User: How does a minibinder cover a broad, greasy surface while satisfying the backbone and polar groups scattered through it? The target is a metallo-beta-lactamase domain-containing protein from Pseudomonadota.

Target: MPTAGFFNHLLHNAGYRAEDISIVAISHCHPDHIGNLMTSGAATFPNAEVLLGKHEYECWDRGENISDMRKPTKALFDKVVVPLHDRLRLLQPGDNLVPELTAVEAFGHSAGHFCFHLESEGQRLMLLNDTVPHYVTSFAHPQWHFSMDDNPDAAAVTRQRILDLVVAEDIPVTGFHIPFPSLGFVEKKENGFEFRAATYQFNI

Starting binder: RNIRIKPAIAKDDDDLLDDDDDLLDIFDRILDDDDDDAVYYFIIIIDFGDDVKVAFPLSFDKKFLSPPDDDFLSDFKPP

Here is the predicted structure of the unmutated complex.
């Protein structure tokens, strides 16, 4: 199963090689975000530091009060995150991954889930990550619980806070669970929010 | 100094993406794929220049890109 070449192909389409990546940034330790950190027993990004929230790492490392649904996630964490210990850099909320890129506290979907805020030369972008798990439902009903939220009450509070922030400060957003091209703005509606795609995509 | 944001997406075992494709066209092609069990890999790279490149890797089942249906909506509920 030649999975090591898969990310080289993916990165090639973006114009890069896995060896060129200096940082891998992980918003949280759910399987869809950590599952590709190791390929055939080796680091998928061989020259990269792996940046992850300190609270996120510690909660998964301790493994206390893991739900039945998340026991496979704990097993995956032990298999792919723990062996990368020498490459880990653990972040507090507000820490910079690089000067332009900041970890934003967005706990709830997982214990130490982060958004990431990019700011350079007066332009801003918020990477929502799993703050908004679905591009229709989670904007329209930000108070609704999502079954994959580890703490649904906290996740809903955080979702509303982050969406209020990006509306108030007119920060464009992107996210992994928003349809491509997933760059745009958030509008406040009477009982929720709505995503409005921008005309420009990921190319700057 | 220019910060470049570069997304890329691919299907496992398959090359669905062309360098020349618009991301909107790629999303439509994913939705037209009749393999309901397909797994897609997504990465965002933010290139800050000066040998600093930050990657945000992700994998997901195709079904999480589809318009919501009754089975998907059962994962969401009012508090």
């Amino acid at each position: 199963m030649p999975t090591a070449g898969f990310f080289n192909h993916l990165l090639h389409n973006a114009g890069y090689r896995a060896e060129d990546i200096s940082i891998v940034a992980i918003s949280h330790c759910h399987p869809d975000h950590i599952g590709n950190l190791m390929t055939s027993g080796a680091a998928t990004f061989p020259n990269a530091e792996v940046l992850l929230g300190k609270h996120e790492y510690e909660c998964w490392d301790r493994g206390e009060n893991i739900s039945d649904m998340r026991k496979p996630t704990k097993a995956l964490f032990d298999k792919v995150v723990v062996p990368l210990h020498d490459r880990l850099r653990l972040l507090q909320p507000g820490d910079n991954l690089v000067p332009e890129l900041t970890a934003v506290e967005a706990f709830g979907h997982s214990a130490g889930h982060f958004c990431f805020h990019l700011e350079s030369e007066g332009q801003r972008l918020m990477l929502l990550n799993d703050t908004v798990p679905h591009y229709v439902t989670s904007f329209a009903h930000p108070q609704w619980h999502f079954s994959m939220d580890d703490n649904p009450d906290a996740a809903a509070v955080t979702r509303q806070r982050i969406l209020d922030l990006v509306v108030a400060e007119d920060i464009p957003v992107t996210g992994f669970h928003i349809p491509f091209p997933s760059l745009g703005f958030v509008e406040k509606k009477e009982n929720g929010f709505e995503f409005r795609a921008a005309t420009y995509q990921f190319n700057i | 100094r220019n910060i470049r944001i570069k997304p890329a997406i691919a299907k496992d075992d398959d090359d669905l993406l062309d360098d020349d494709d618009d991301l909107l066209d790629i999303f439509d092609r994913i939705l037209d794929d009749d393999d309901d069990d397909a797994v897609y890999y997504f990465i965002i790279i933010i290139d800050f220049g000066d040998d600093v490149k930050v990657a945000f890797p992700l994998s997901f089942d195709k079904k999480f890109l589809s318009p919501p249906d009754d089975d998907f909506l059962s994962d969401f509920k009012p508090p």

Reply: This binder lays hydrophobic side chains across the surface and pairs its third strand with the target's backbone. Everything said here about structures and binding comes from computed predictions, not measurements.

User: What does the first trial, V54->E + P68->L in the binder, do?

Reply: Predicted binding is far weaker, so the start remains the working design. V54, on strand 3, lay against target I23, and loop residue P68 against target H134. The variant cannot be placed reliably. Burying a charge may be costly, but neither change is tested alone.

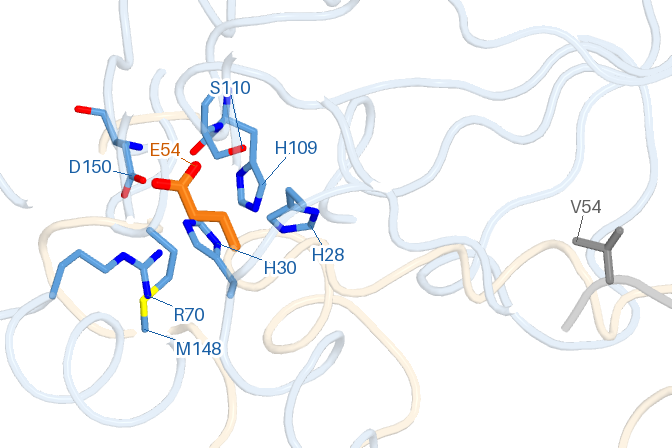
V54->E overlaid on the earlier pose near target H28, H30 and H109, with the old side chain gray, the new orange and target residues blue. Here and below, any dashes link polar atoms that lie close in one sampled model; a bond that most other predictions lack is treated as absent in the text.

User: And V52->H + K53->Y, on strand 3?

Reply: That ranks lower and is dropped. Position 52 only grazes the target either way. Tyrosine keeps lysine's contacts with target Y16, D20 and I21, so losing the positive charge beside D20 is a possible cause.

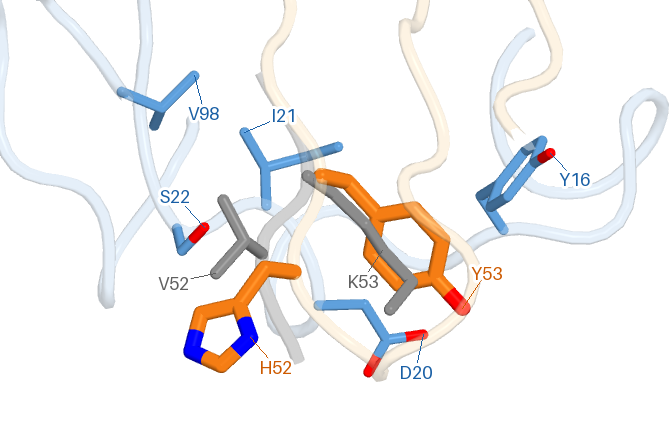
V52->H + K53->Y beside target Y16, D20, I21, S22 and V98.

User: What about P57->M + L58->S, further along?

Reply: The modelled interaction gets stronger, and this becomes the working design. M57 keeps target F7 and F45, trades V24 and I26 for N36, and makes a backbone hydrogen bond to H33. S58 stays against target F176 and hydrogen-bonds to H33, where leucine merely packed. Both changes add hydrogen-bond donors, which may suit this polar spot.

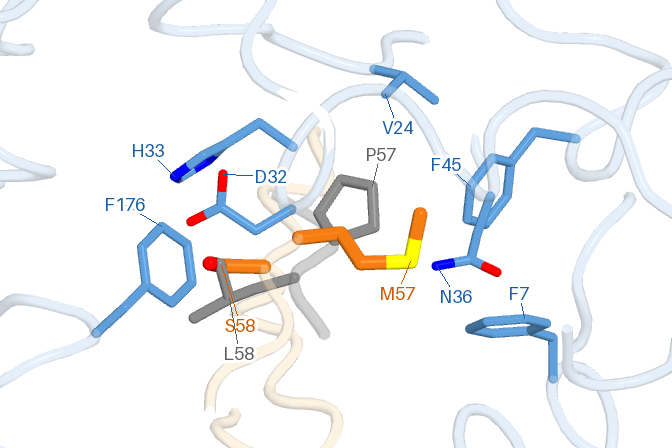
P57->M + L58->S among target F7, H33, N36, F45 and F176.

User: How does F64->L + F76->R fare in the binder's loops?

Reply: It ranks about level and is not kept. Position 64 leaves target F146. R76 retains target W144 but gives up P133, T137 and F146. New backbone hydrogen bonds to target W144, Y135 and S147 may compensate.

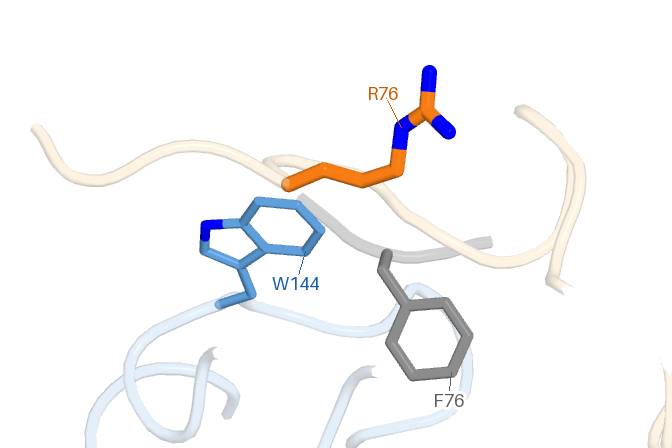
F76->R beside target W144, with the old binder overlaid on the new pose.

User: What happens with A55->V + K77->E?

Reply: Predicted binding hardly moves, so the working design stands. On strand 3, valine adds target V24 and F45 to alanine's contacts, without evident benefit. Loop position 77 bonds to target H145 through its backbone, which either residue can supply.

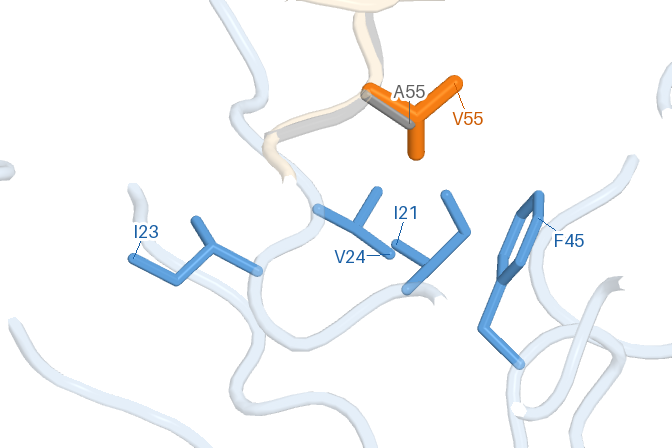
A55->V near target I21, I23, V24 and F45.

User: And the loop changes L17->I + D19->N?

Reply: The ranking is much the same, and neither is adopted. L17's backbone hydrogen bond to target N13 disappears, as does D19's glancing contact there. Binder D13 and L16 pick up target H9, perhaps offsetting that.

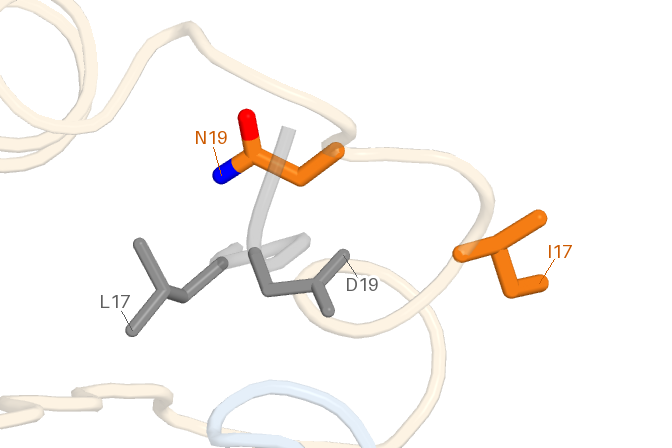
L17->I + D19->N, with the old binder overlaid on the new pose and no target residue close enough to draw.

User: What of F42->T + V52->L, on strands 2 and 3?

Reply: It roughly ties in silico and is set aside. The smaller threonine loses target S182 but still reaches F176 and F180, while leucine settles against target V98. A ring at 42 appears dispensable.

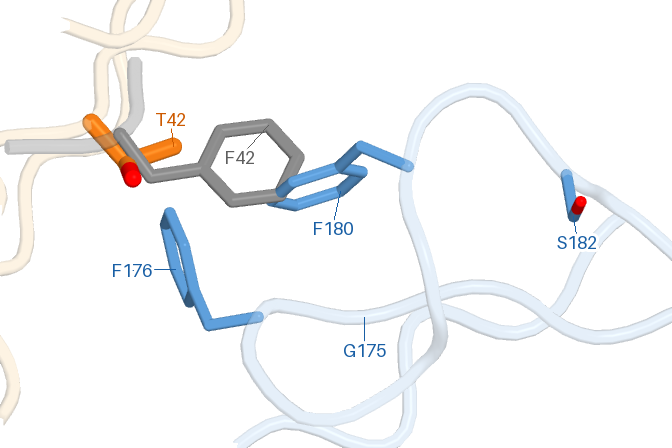
F42->T beside target G175, F176, F180 and S182.

User: How about F60->Y + F64->W?

Reply: The modelled interaction holds steady, leaving the working design unchanged. Both rings keep their target partners, F176 for strand position 60 and F146 for loop position 64. Tyrosine also hydrogen-bonds to the F176 backbone, to no clear advantage.

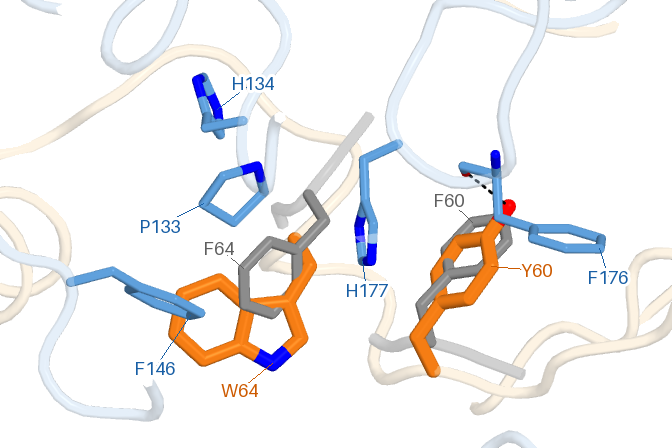
F60->Y + F64->W near target H134, F146, F176 and H177.

User: What does A8->Y + I26->L do?

Reply: It underperforms in silico and is discarded. On strand 1, tyrosine keeps target L10 and adds A14. On helix 1, position 26 loses target F180, as do binder P7 and I9, although binder L24 gains it. Disturbed packing there may be the cost.

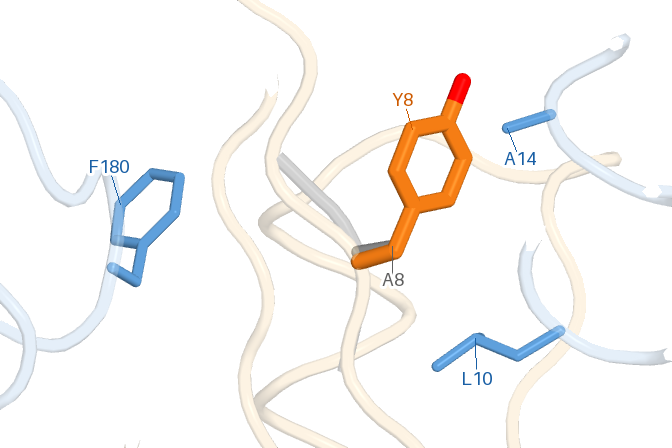
A8->Y with target L10, A14 and F180.

User: And I44->R + D75->L?

Reply: Predicted binding is stronger, and both join the working design. On strand 2, isoleucine rested on target F176, whereas arginine reaches T174 and hydrogen-bonds to it. On helix 2, leucine keeps target F146 and backbone bonding to S147. Plausibly arginine finds a polar partner while leucine suits an aromatic neighbour better than aspartate, though their contributions cannot be separated.

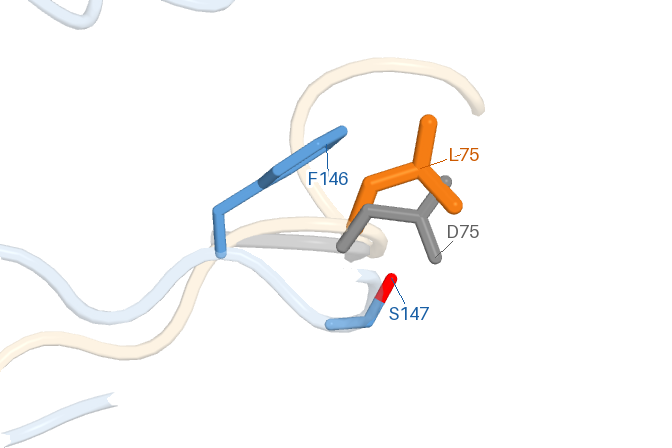
D75->L beside target F146 and S147.

User: What comes of L16->F + L24->E?

Reply: This outperforms the working design in silico and replaces it. Loop residue L16 brushed target H9, L10 and N13, while F16 has no lasting partner. Position 24, on helix 1, touches target F180 either way. Binder L17 gains target F6, but the contacts do not really explain the improvement.

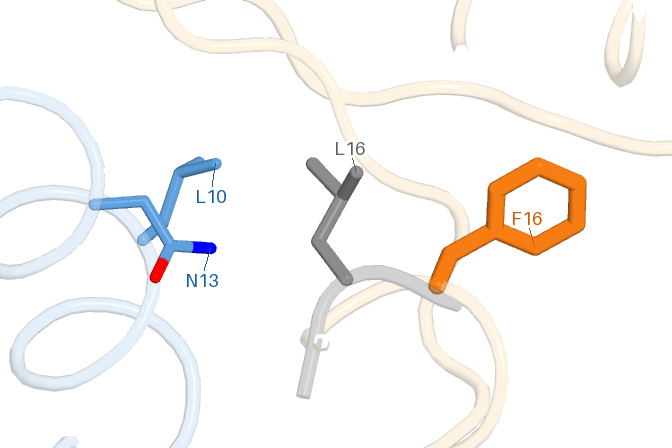
L16->F near target L10 and N13.

User: What about K53->V + A55->V?

Reply: The modelled interaction gets much weaker, and the pair is rejected. Both positions lose their backbone hydrogen bonds, to target S22, I23 and A25. V53 now rests on target I23, and V55 on target F116, L127 and F176, suggesting that strand 3 has slipped. Since A55->V was tolerated earlier, suspicion falls on K53->V or the combination.

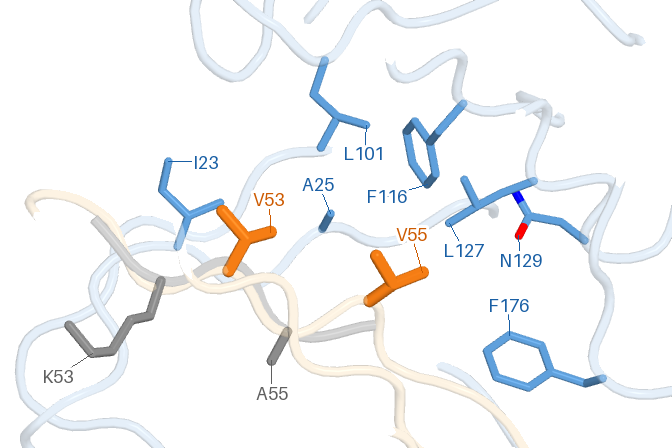
K53->V + A55->V among target I23, A25, F116, L127 and F176.

User: And F27->Y + A55->V?

Reply: Predicted binding is essentially unchanged, so neither carries forward. On helix 1, tyrosine preserves contact with target P179 and F180 and adds a hydrogen bond to S182. With binder K53 present, V55 keeps the strand pairing and again reaches target V24 and F45.

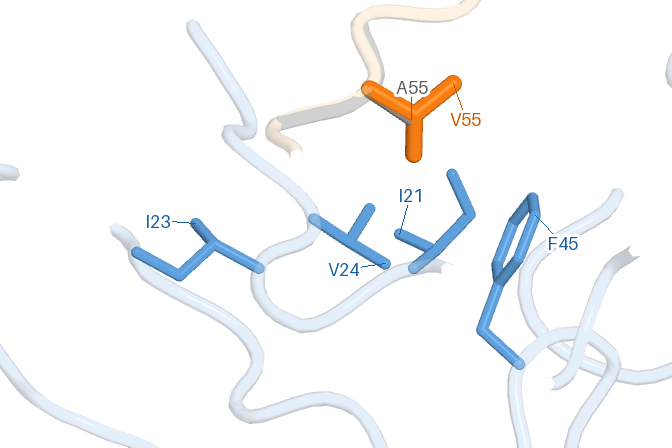
A55->V beside target I21, I23, V24 and F45.

User: How does I43->T + F64->H compare?

Reply: It ranks alongside the working design, which stays. On strand 2, threonine keeps target L11 but loses F7 and L10. Histidine retains target H177 and exchanges F146 packing for a hydrogen bond to the P133 backbone, possibly balancing the losses.

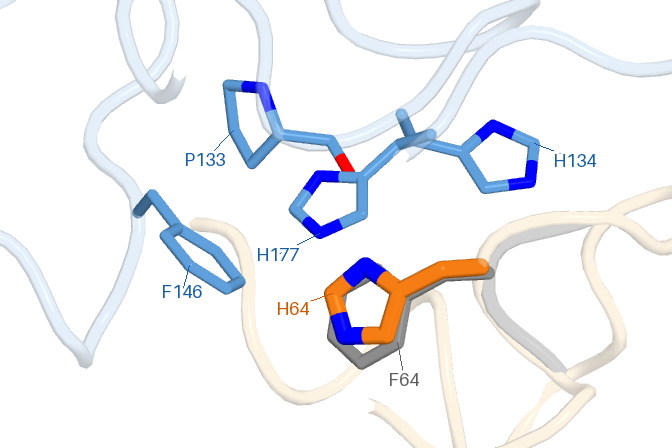
F64->H near target P133, H134, F146 and H177.

User: What happens with K6->Q + F27->L?

Reply: Predicted binding is weaker, so both are left out. Q6, on strand 1, still meets target Y16, and L27 still meets target P179 and F180. Elsewhere, binder E24 loses target F180 and binder I45 loses target L11. The contacts do not single out either change.

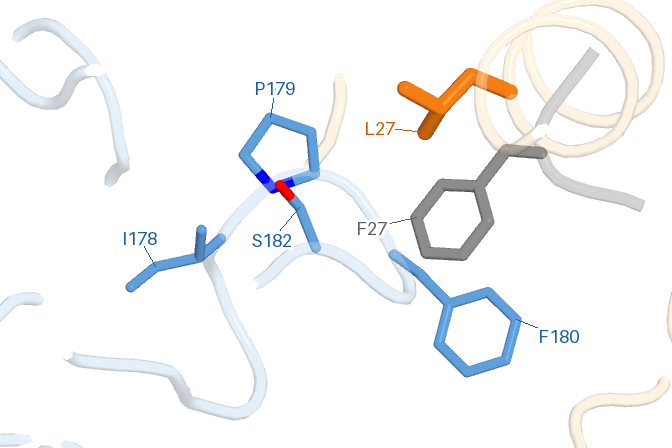
F27->L beside target I178, P179, F180 and S182.

User: And F27->L + M57->F?

Reply: This ranks lower and is not retained. L27 keeps target P179 but loses F180, while F57 keeps target F7, N36 and H33 but loses F45. Both trials with L27 underperform, whereas Y27 is tolerated, hinting that a ring belongs there.

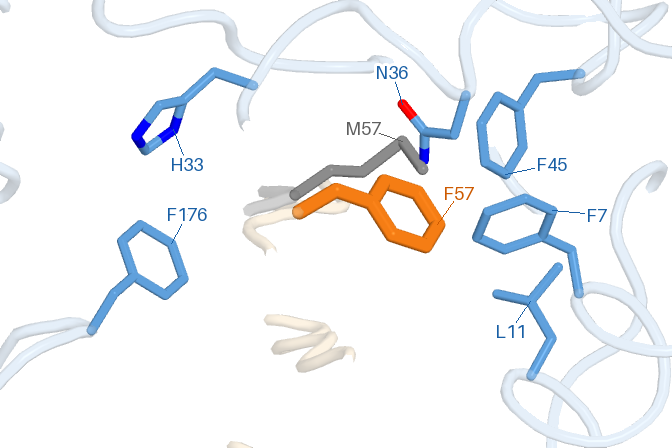
M57->F among target F7, H33, N36 and F45.

User: Which design is best overall?

Reply: The one carrying P57->M + L58->S, I44->R + D75->L and L16->F + L24->E. It ranks far higher than the start, with a confidently predicted interface.

Its sequence: RNIRIKPAIAKDDDDFLDDDDDLEDIFDRILDDDDDDAVYYFIRIIDFGDDVKVAFMSSFDKKFLSPPDDDFLSLFKPP

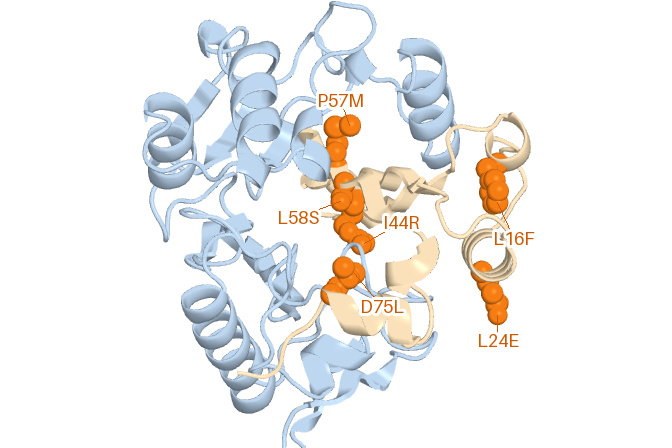
The whole final complex, with the target pale blue, the binder pale orange and side chains that differ from the start as orange spheres.

User: So what does this target want from a binder?

Reply: The predictions favor a strand paired with target S22, I23 and A25, with lysine at binder position 53 and alanine or valine at 55. Hydrophobic side chains surround it. Binder F48 covers target V98, L101 and L118, and binder F56 covers target F116, L127 and F176, though neither is varied here.

They also favor flexible methionine at 57 with small, polar serine at 58, and arginine at 44 reaching target T174 with leucine at 75 against target F146. Those preferences are known only as pairs, as is the unexplained one for binder F16 with E24. An aromatic at 27 seems to suit target P179 and F180, while binder positions 42, 43, 64 and 76 appear more forgiving.

The changes to avoid, each seen only alongside another, are replacing K53, putting a charge at 54, leucine at 27, phenylalanine at 57, and tyrosine at 8 with leucine at 26.